Our target was a GIY-YIG domain-containing protein from Maribacter, possibly a single domain of it: MKIFHLNINDSLLQSVKEISNPWACYVLYQNTPISRLGGIDSKGILYIGKADNLYNRVASLQKSVLKNCNNNYKVKIGGHQSLSKKVFRIQRFLDVSNMTIKIVVLPTYESILYTESYLLEDYVNQFGELPPLNGQYGNYEFNDAKQYLETHKIKLEI

Our starting design was a 66-residue minibinder: QSPAEYAAEKAKLEARLAVLLKLRSENFERDEEGDDDDALEAEIERLYFRLMKVEKAEAAQQAQQQ

Predicted structure:
């Protein structure tokens, strides 16, 4: 398992291209805290996702966030379709300066499915709602996902 | 299911998945904007999920027969 911390900038896709394994989970952060129903998320977690092709997914994510937030157009710009829709709607509340992405490289589809579920459900347990750009809960309940991570020795530092 | 039946099912799913993954790669290269195709992504995810279920069922049957 490899973990990468990268800035959302012009060099991002070059850096991601060097990551050879396509299976990953990722966490998108803004540089400022986010108010949630259950308290303040001091880490600024915007979005939690998974990828079966990491390069393509990060490219789509970067397009969705940067193009919609830095764009004076009144029309939603594509990329990651569901993410773009949310970013377009709430962009004035987002801090796009110095955004970062954490990438957790994992060995299988099963591992990214359980890990994404864990990250989403753990966030909901802490704050009472999903990260602001997520639209769906994980596929597995928190305790099932937690047990999977423990059994497979997946250690997350988010 | 027999070992041959598991192998046949996995082969069908992998062949379909390979076609869709190639199509997605070709679409991504043509679309410089990097837009996702939601229907294509949903079908790819469905096939990965089905493959995972078949592999887990096969492993569980093998462990039970040891």
């Amino acid at each position: 398992m490899k973990i990468f911390h990268l800035n959302i900038n012009d060099s991002l896709l070059q850096s991601v291209k060097e990551i050879s394994n396509p299976w990953a989970c990722y966490v998108l952060y803004q540089n400022t805290p986010i108010s949630r129903l259950g308290g303040i998320d001091s880490k600024g977690i915007l979005y939690i996702g998974k990828a079966d092709n990491l390069y393509n997914r990060v490219a789509s994510l970067q397009k969705s966030v940067l193009k919609n937030c830095n764009n004076n157009y009144k029309v939603k710009i594509g990329g990651h379709q569901s993410l773009s829709k949310k970013v377009f709607r709430i962009q004035r509340f987002l801090d796009v300066s110095n955004m970062t992405i954490k990438i957790v490289v994992l060995p299988t589809y099963e591992s990214i499915l359980y890990t994404e579920s864990y990250l989403l459900e753990d966030y909901v347990n802490q704050f009472g709602e999903l990260p602001p750009l997520n639209g769906q809960y994980g596929n597995y309940e928190f305790n099932d996902a937690k047990q999977y991570l423990e059994t497979h020795k997946i250690k997350l530092e988010i | 299911q027999s070992p041959a039946e598991y192998a046949a099912e996995k082969a069908k799913l992998e062949a379909r998945l390979a076609v869709l993954l190639k199509l997605r790669s070709e679409n991504f290269e043509r679309d410089e904007e990097g837009d996702d195709d939601d229907a294509l992504e949903a079908e790819i995810e469905r096939l990965y999920f089905r493959l995972m279920k078949v592999e887990k069922a096969e492993a569980a049957q093998q462990a039970q027969q040891q």

Let's begin with the site. The binder presented two helices and a connecting loop. Its first helix lay against target Asp52, Tyr55, Asn56 and Ala59, while its acidic loop reached target Ser60, Lys63, Gly79 and Gln81. Its second helix formed salt bridges with target Lys50, Arg57 and Glu110 and covered target Trp23, Tyr109 and Leu113.

All the structures and binding changes here were computed, not observed in an experiment. Each step mutated the best design so far, which I'll call the template.

## Step 1: Glu41Pro + Tyr48Pro

Against the template, the Glu41Pro + Tyr48Pro variant lost heavily on predicted affinity. Binder Glu41 had paired with target Arg57, and binder Tyr48 had rested against target Trp23, Asp52 and Tyr109. The variant could not be placed reliably. Proline lacks the backbone hydrogen a helix needs, so the pair probably disrupted the second helix.

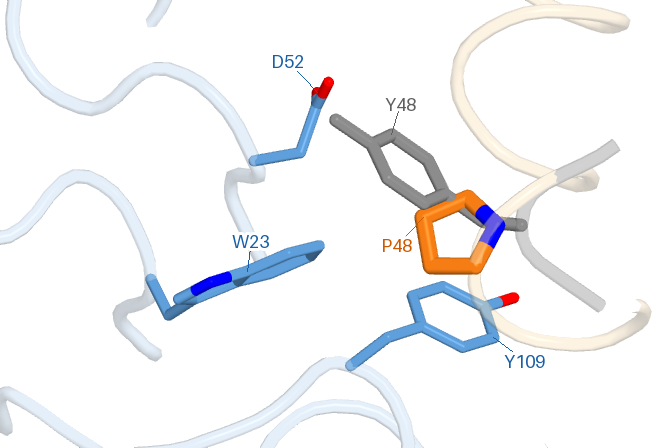
Tyr48Pro, overlaid on the earlier pose, with the old side chain gray, the new one orange, and target Trp23, Asp52 and Tyr109 blue. Only one of the repeated predictions is pictured each time, with dashes for its possible hydrogen bonds; the text counts only contacts that most of the models share.

## Step 2: Asp36Phe + Met52Ile

Computed affinity following Asp36Phe + Met52Ile turned out lower. In the binder's loop, Asp36 had hydrogen-bonded to target Ser60, Gly79 and Gln81, while on its second helix Met52 had touched target Tyr109, Glu110 and Leu113. Phenylalanine cannot replace a carboxylate's hydrogen bonds, but without a trustworthy pose we can't blame either mutation.

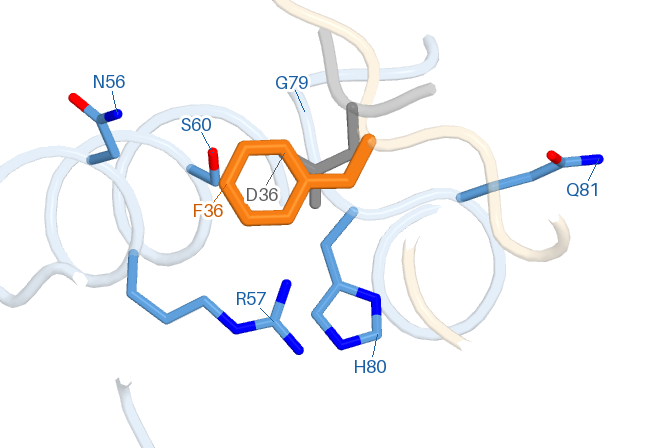
Asp36Phe beside target Arg57, Ser60, Gly79 and Gln81.

## Step 3: Asp36Val + Glu41Arg

Asp36Val + Glu41Arg made for a worse predicted binder. Neither new residue held a lasting contact, the binder shifted, and its Glu45 lost a salt bridge to target Lys50. Removing two acids and adding a positive charge probably suited the basic patch around target Arg57 poorly.

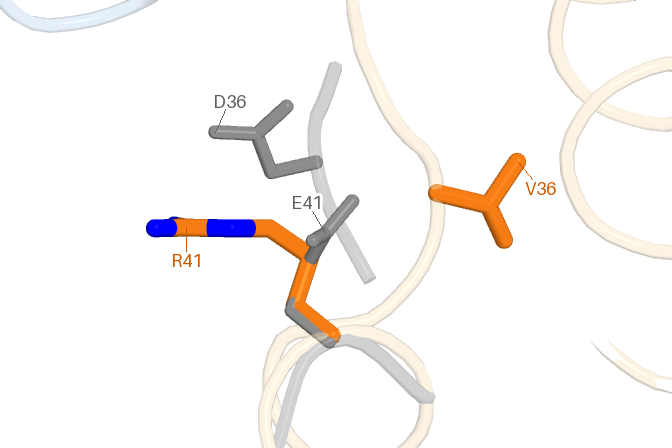
Asp36Val + Glu41Arg, with the old binder superimposed on the new pose.

## Step 4: Tyr48Ile

Tyr48Ile was a loss for modelled binding. No dependable pose emerged, so I can only suggest that the shorter, branched isoleucine failed to span target Trp23, Asp52 and Tyr109 as tyrosine had.

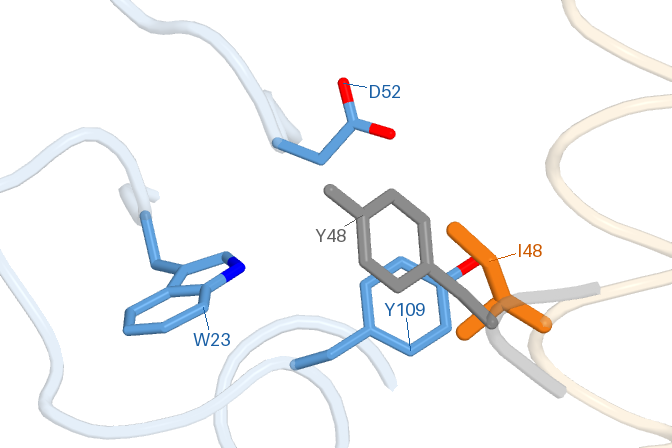
Tyr48Ile with target Trp23, Asp52 and Tyr109.

## Step 5: Tyr48Arg

The Tyr48Arg variant beat the template on predicted affinity. Arginine kept the packing against target Trp23, Asp52 and Tyr109 and added a salt bridge to that aspartate. Its flat, charged tip can lie against aromatic rings while pairing with an acid, which likely explained the gain. Arg48 entered the template.

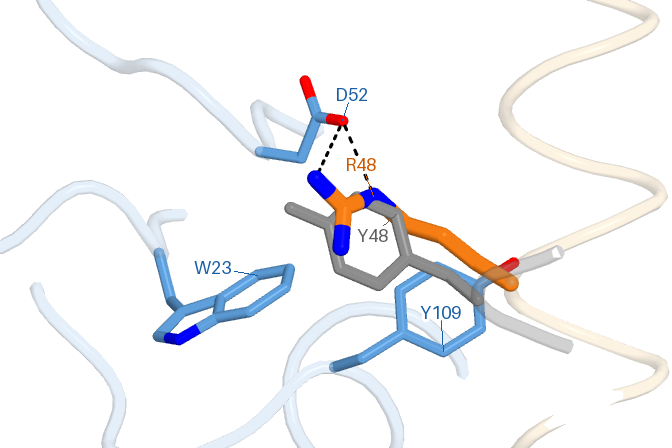
Tyr48Arg among target Trp23, Asp52 and Tyr109.

## Step 6: Glu33Leu + Phe49Ile

Predicted affinity after Glu33Leu + Phe49Ile came out higher. Binder Glu33, originally paired with target Lys63, only grazed the surface in this template, whereas leucine settled against target Gly79. Binder Ile49 touched target Leu113, as phenylalanine had. Elsewhere, binder Glu45 gained a hydrogen bond to target Asn139, and binder Met52 left target Tyr109.

Trading a little-used charge for packing may have helped, though neither mutation was tried alone. Both were carried forward.

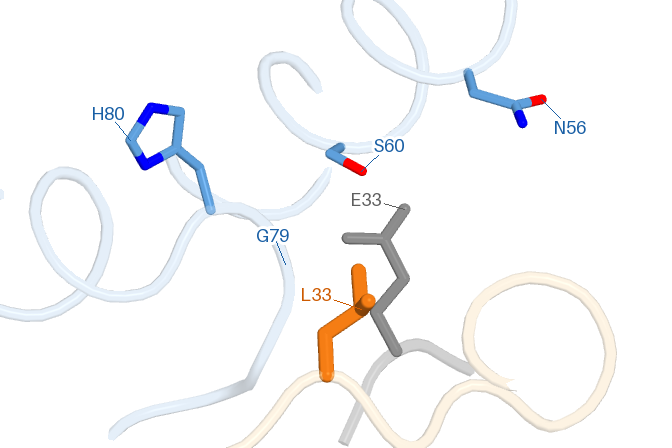
Glu33Leu near target Asn56, Ser60, Gly79 and His80.

## Step 7: Asp36Glu + Met52Val

Asp36Glu + Met52Val made for a better binder in the prediction. By now, binder Asp36 merely brushed target Gln81. Glutamate, one carbon longer, packed against target Arg57 and Ser60, forming a salt bridge with the first and a hydrogen bond with the second, while its backbone bonded to target Gly79 and Gln81. Binder Val52 kept methionine's contacts with target Glu110 and Leu113 and recovered Tyr109.

The extra reach is an appealing explanation, but the whole binder also moved, with its Glu32 replacing its Asp31 as a partner for target Lys63. Both mutations joined the template.

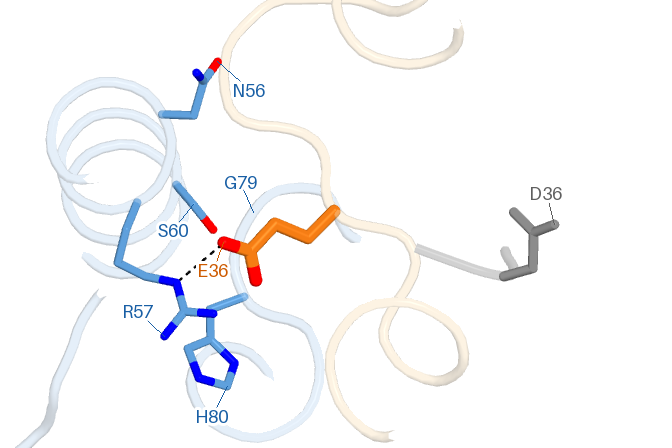
Asp36Glu by target Arg57, Ser60 and Gly79, with the old binder overlaid on the new pose.

## Step 8: Leu33Tyr + Arg48Tyr

Leu33Tyr + Arg48Tyr was a large loss for predicted binding. Binder Tyr33 kept leucine's contacts with target Ala59 and Lys63 and added Leu13. Binder Tyr48, however, gave up target Trp23 and the salt bridge to Asp52, and binder Val52 lost target Leu113. Given step 5, I suspect the missing arginine, although Tyr33 may have contributed.

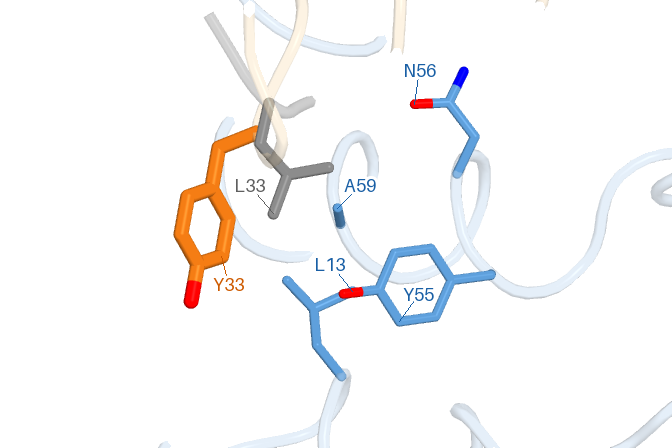
Leu33Tyr alongside target Leu13, Tyr55, Asn56 and Ala59.

## Step 9: Asp35Trp

The Asp35Trp variant lost to the template on computed affinity. Binder Asp35 had formed a salt bridge with target Lys63 and a hydrogen bond to the backbone of target Gly79. Tryptophan only skimmed the surface, and neighbouring contacts went too, including the bridge from binder Glu32 to target Lys63. The bulky, neutral ring apparently unsettled the loop.

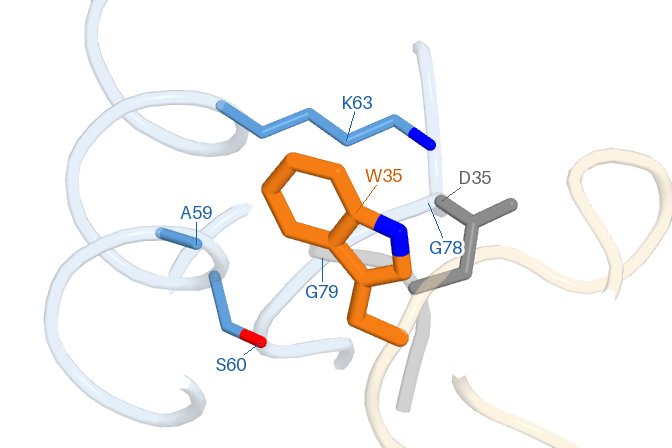
Asp35Trp near target Ser60, Lys63 and Gly79.

## Step 10: Leu21Asn + Phe28Met + Arg48Lys

Modelled affinity following Leu21Asn + Phe28Met + Arg48Lys turned out lower. Binder position 21 had little contact to lose, and Met28, like phenylalanine, lay against target Asn56. Binder Lys48 kept the bridge to target Asp52 and the contact with Tyr109, but no longer packed against target Trp23 or Asp52. Binder Glu41 also lost its bridge to target Arg57. This hinted that arginine's shape mattered along with its charge.

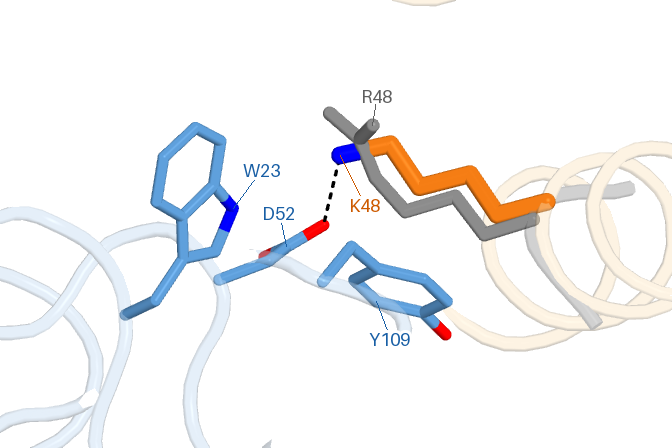
Arg48Lys with target Trp23, Asp52 and Tyr109.

## Step 11: Phe28Asn + Asp35Asn + Glu45Arg

Phe28Asn + Asp35Asn + Glu45Arg made for a weaker predicted binder. Binder Asn28 scarcely reached target Asn56, and binder Asn35 offered target Lys63 a hydrogen bond in place of a salt bridge. Where binder Glu45 had paired with target Lys50, arginine put positive charge near both that lysine and target Arg57. Repulsion was a plausible cause, though not an isolated one.

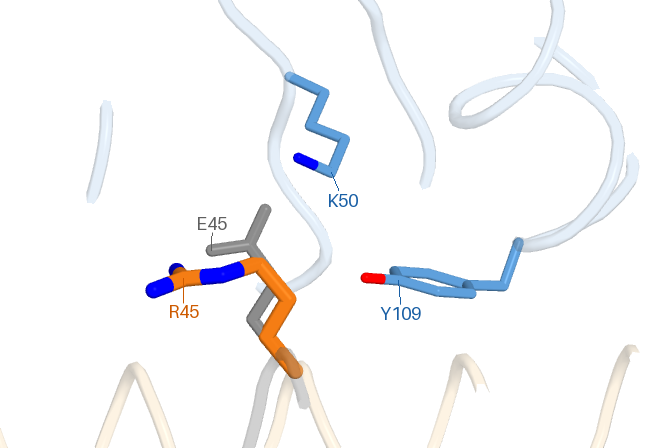
Glu45Arg beside target Lys50 and Tyr109.

## Step 12: Asp38Asn

Asp38Asn was roughly neutral for predicted binding, and the template stayed. Asparagine still leaned on target Gln81 but lost aspartate's hydrogen bonds to the backbone of target Gln81 and Ser82. Those bonds seemingly added little, perhaps because water could replace them.

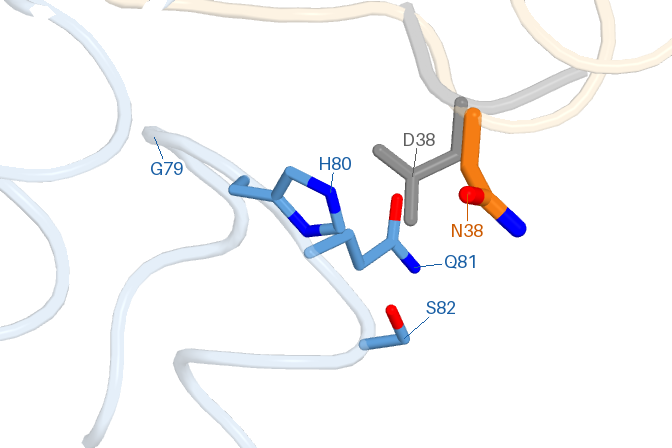
Asp38Asn next to target Gly79, His80, Gln81 and Ser82.

## Step 13: Glu36Gln + Ile49Phe

The Glu36Gln + Ile49Phe variant fell far behind the template on predicted affinity. Binder Gln36 reduced the salt bridge with target Arg57 to a hydrogen bond and lost target Ser60 and Gln81, though it touched His80. Binder Phe49 kept target Leu113 and added Asn139 and Tyr140. The lost charge seemed the likelier cause, but the larger ring could also have cost something.

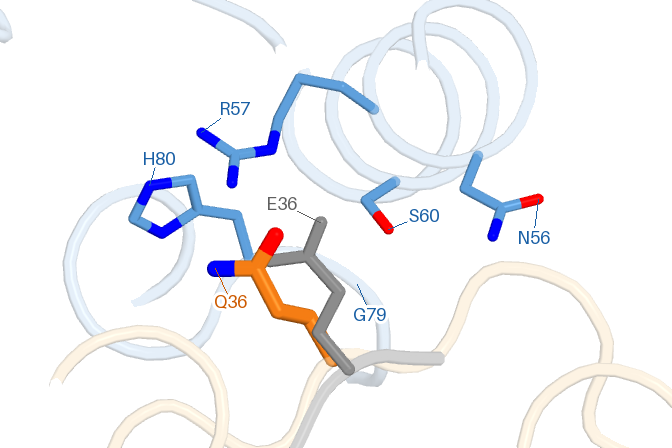
Glu36Gln among target Arg57, Ser60, Gly79 and His80.

## Step 14: Arg24Phe + Asp35Glu

Computed affinity after Arg24Phe + Asp35Glu came out far lower. Binder Arg24 had bridged to target Asp52 and touched Asn53, while binder Asp35 had held target Lys63 and Gly79. Phenylalanine removed a charge, and glutamate may have been too long, but the variant's placement was too uncertain to tell us.

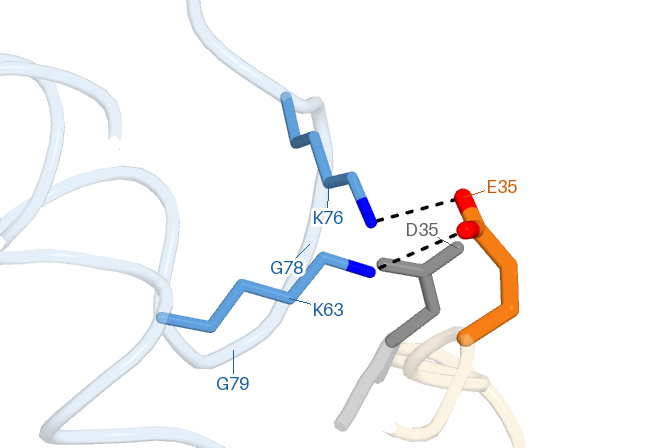
Asp35Glu near target Lys63, Lys76, Gly78 and Gly79.

## Step 15: Phe28Met + Glu45Asp + Lys56Glu

Phe28Met + Glu45Asp + Lys56Glu made for a better predicted binder. Binder Met28 stayed against target Asn56. Binder Asp45 kept the bridge to target Lys50, hydrogen-bonded to target Tyr109, and no longer sat close to the like-charged target Glu116.

At binder position 56, lysine had bridged to target Glu110 and touched Tyr114. Glutamate faced that acid with a like charge, yet hydrogen-bonded to target Tyr114 and Tyr140 and packed against the latter. The new tyrosine contacts may have outweighed the repulsion, but we can credit only the combination. All three mutations entered the template.

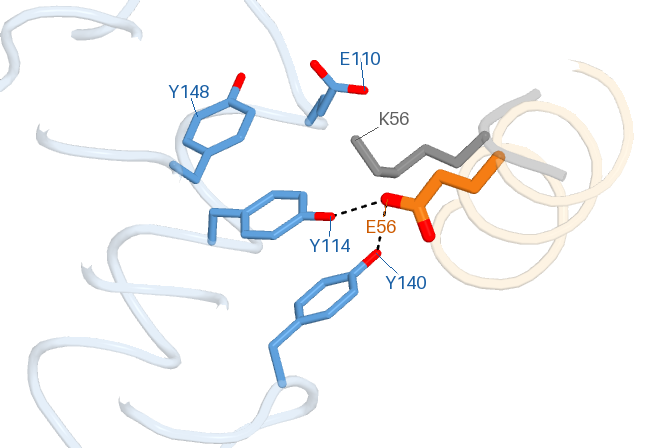
Lys56Glu with target Glu110, Tyr114, Tyr140 and Tyr148.

## Step 16: Glu32Val + Lys53Glu

Glu32Val + Lys53Glu was a severe loss for modelled binding. Binder Glu32 had paired with target Lys63, and binder Lys53 had bonded to the backbone of target Asn139 and lain against Tyr140. Valine cannot form a salt bridge, nor glutamate donate lysine's hydrogen bond, so either may have mattered. There was no reliable pose to check.

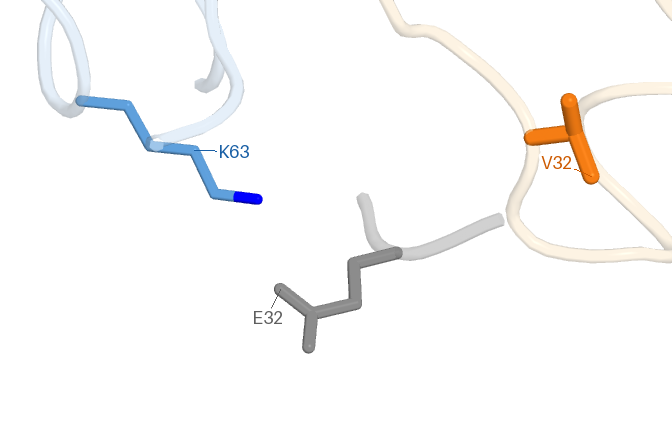
Glu32Val, superimposed on the earlier pose, with target Lys63.

## What this target wants

The best design came from step 15, with a confidently modelled interface and far better predicted binding than the start: QSPAEYAAEKAKLEARLAVLLKLRSENMERDELGDEDDALEAEIDRLRIRLVKVEEAEAAQQAQQQ

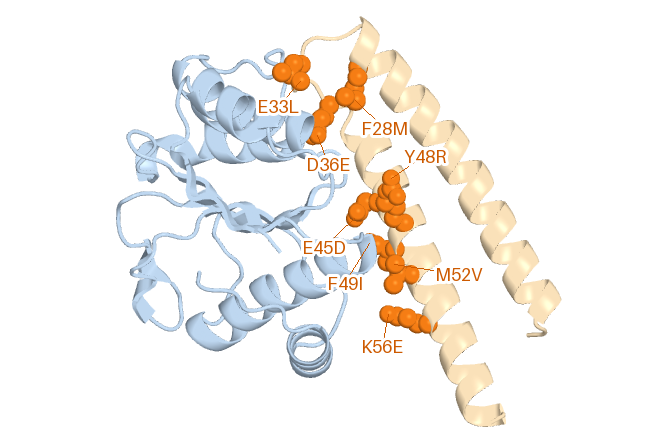
The final complex, with the target pale blue, the binder pale orange, and side chains that differ from the start as orange spheres.

So what did the predictions favor? The clearest preference was arginine at binder position 48, combining packing on target Trp23 and Tyr109 with a salt bridge to target Asp52, which binder Arg24 also engaged.

They also favored acids facing the target's basic residues: binder Glu32 and Asp35 at target Lys63, binder Glu36 and Glu41 at target Arg57, and binder Asp45 at target Lys50. The charge at binder position 38 seemed dispensable.

Around these sat aliphatic side chains, with binder Met28 and Leu33 by target Asn56, and binder Ile49 and Val52 on target Tyr109 and Leu113. Binder Lys53 and Glu56 supplied hydrogen bonds around target Tyr140. Most of these positions changed only in combinations, so their individual preferences are less certain.

Finally, the predictions argued against prolines in the second helix, positive charges facing target Lys50 or Arg57, replacing binder Arg48, and exchanging the acids at binder positions 35 and 36 for neutral or bulky residues.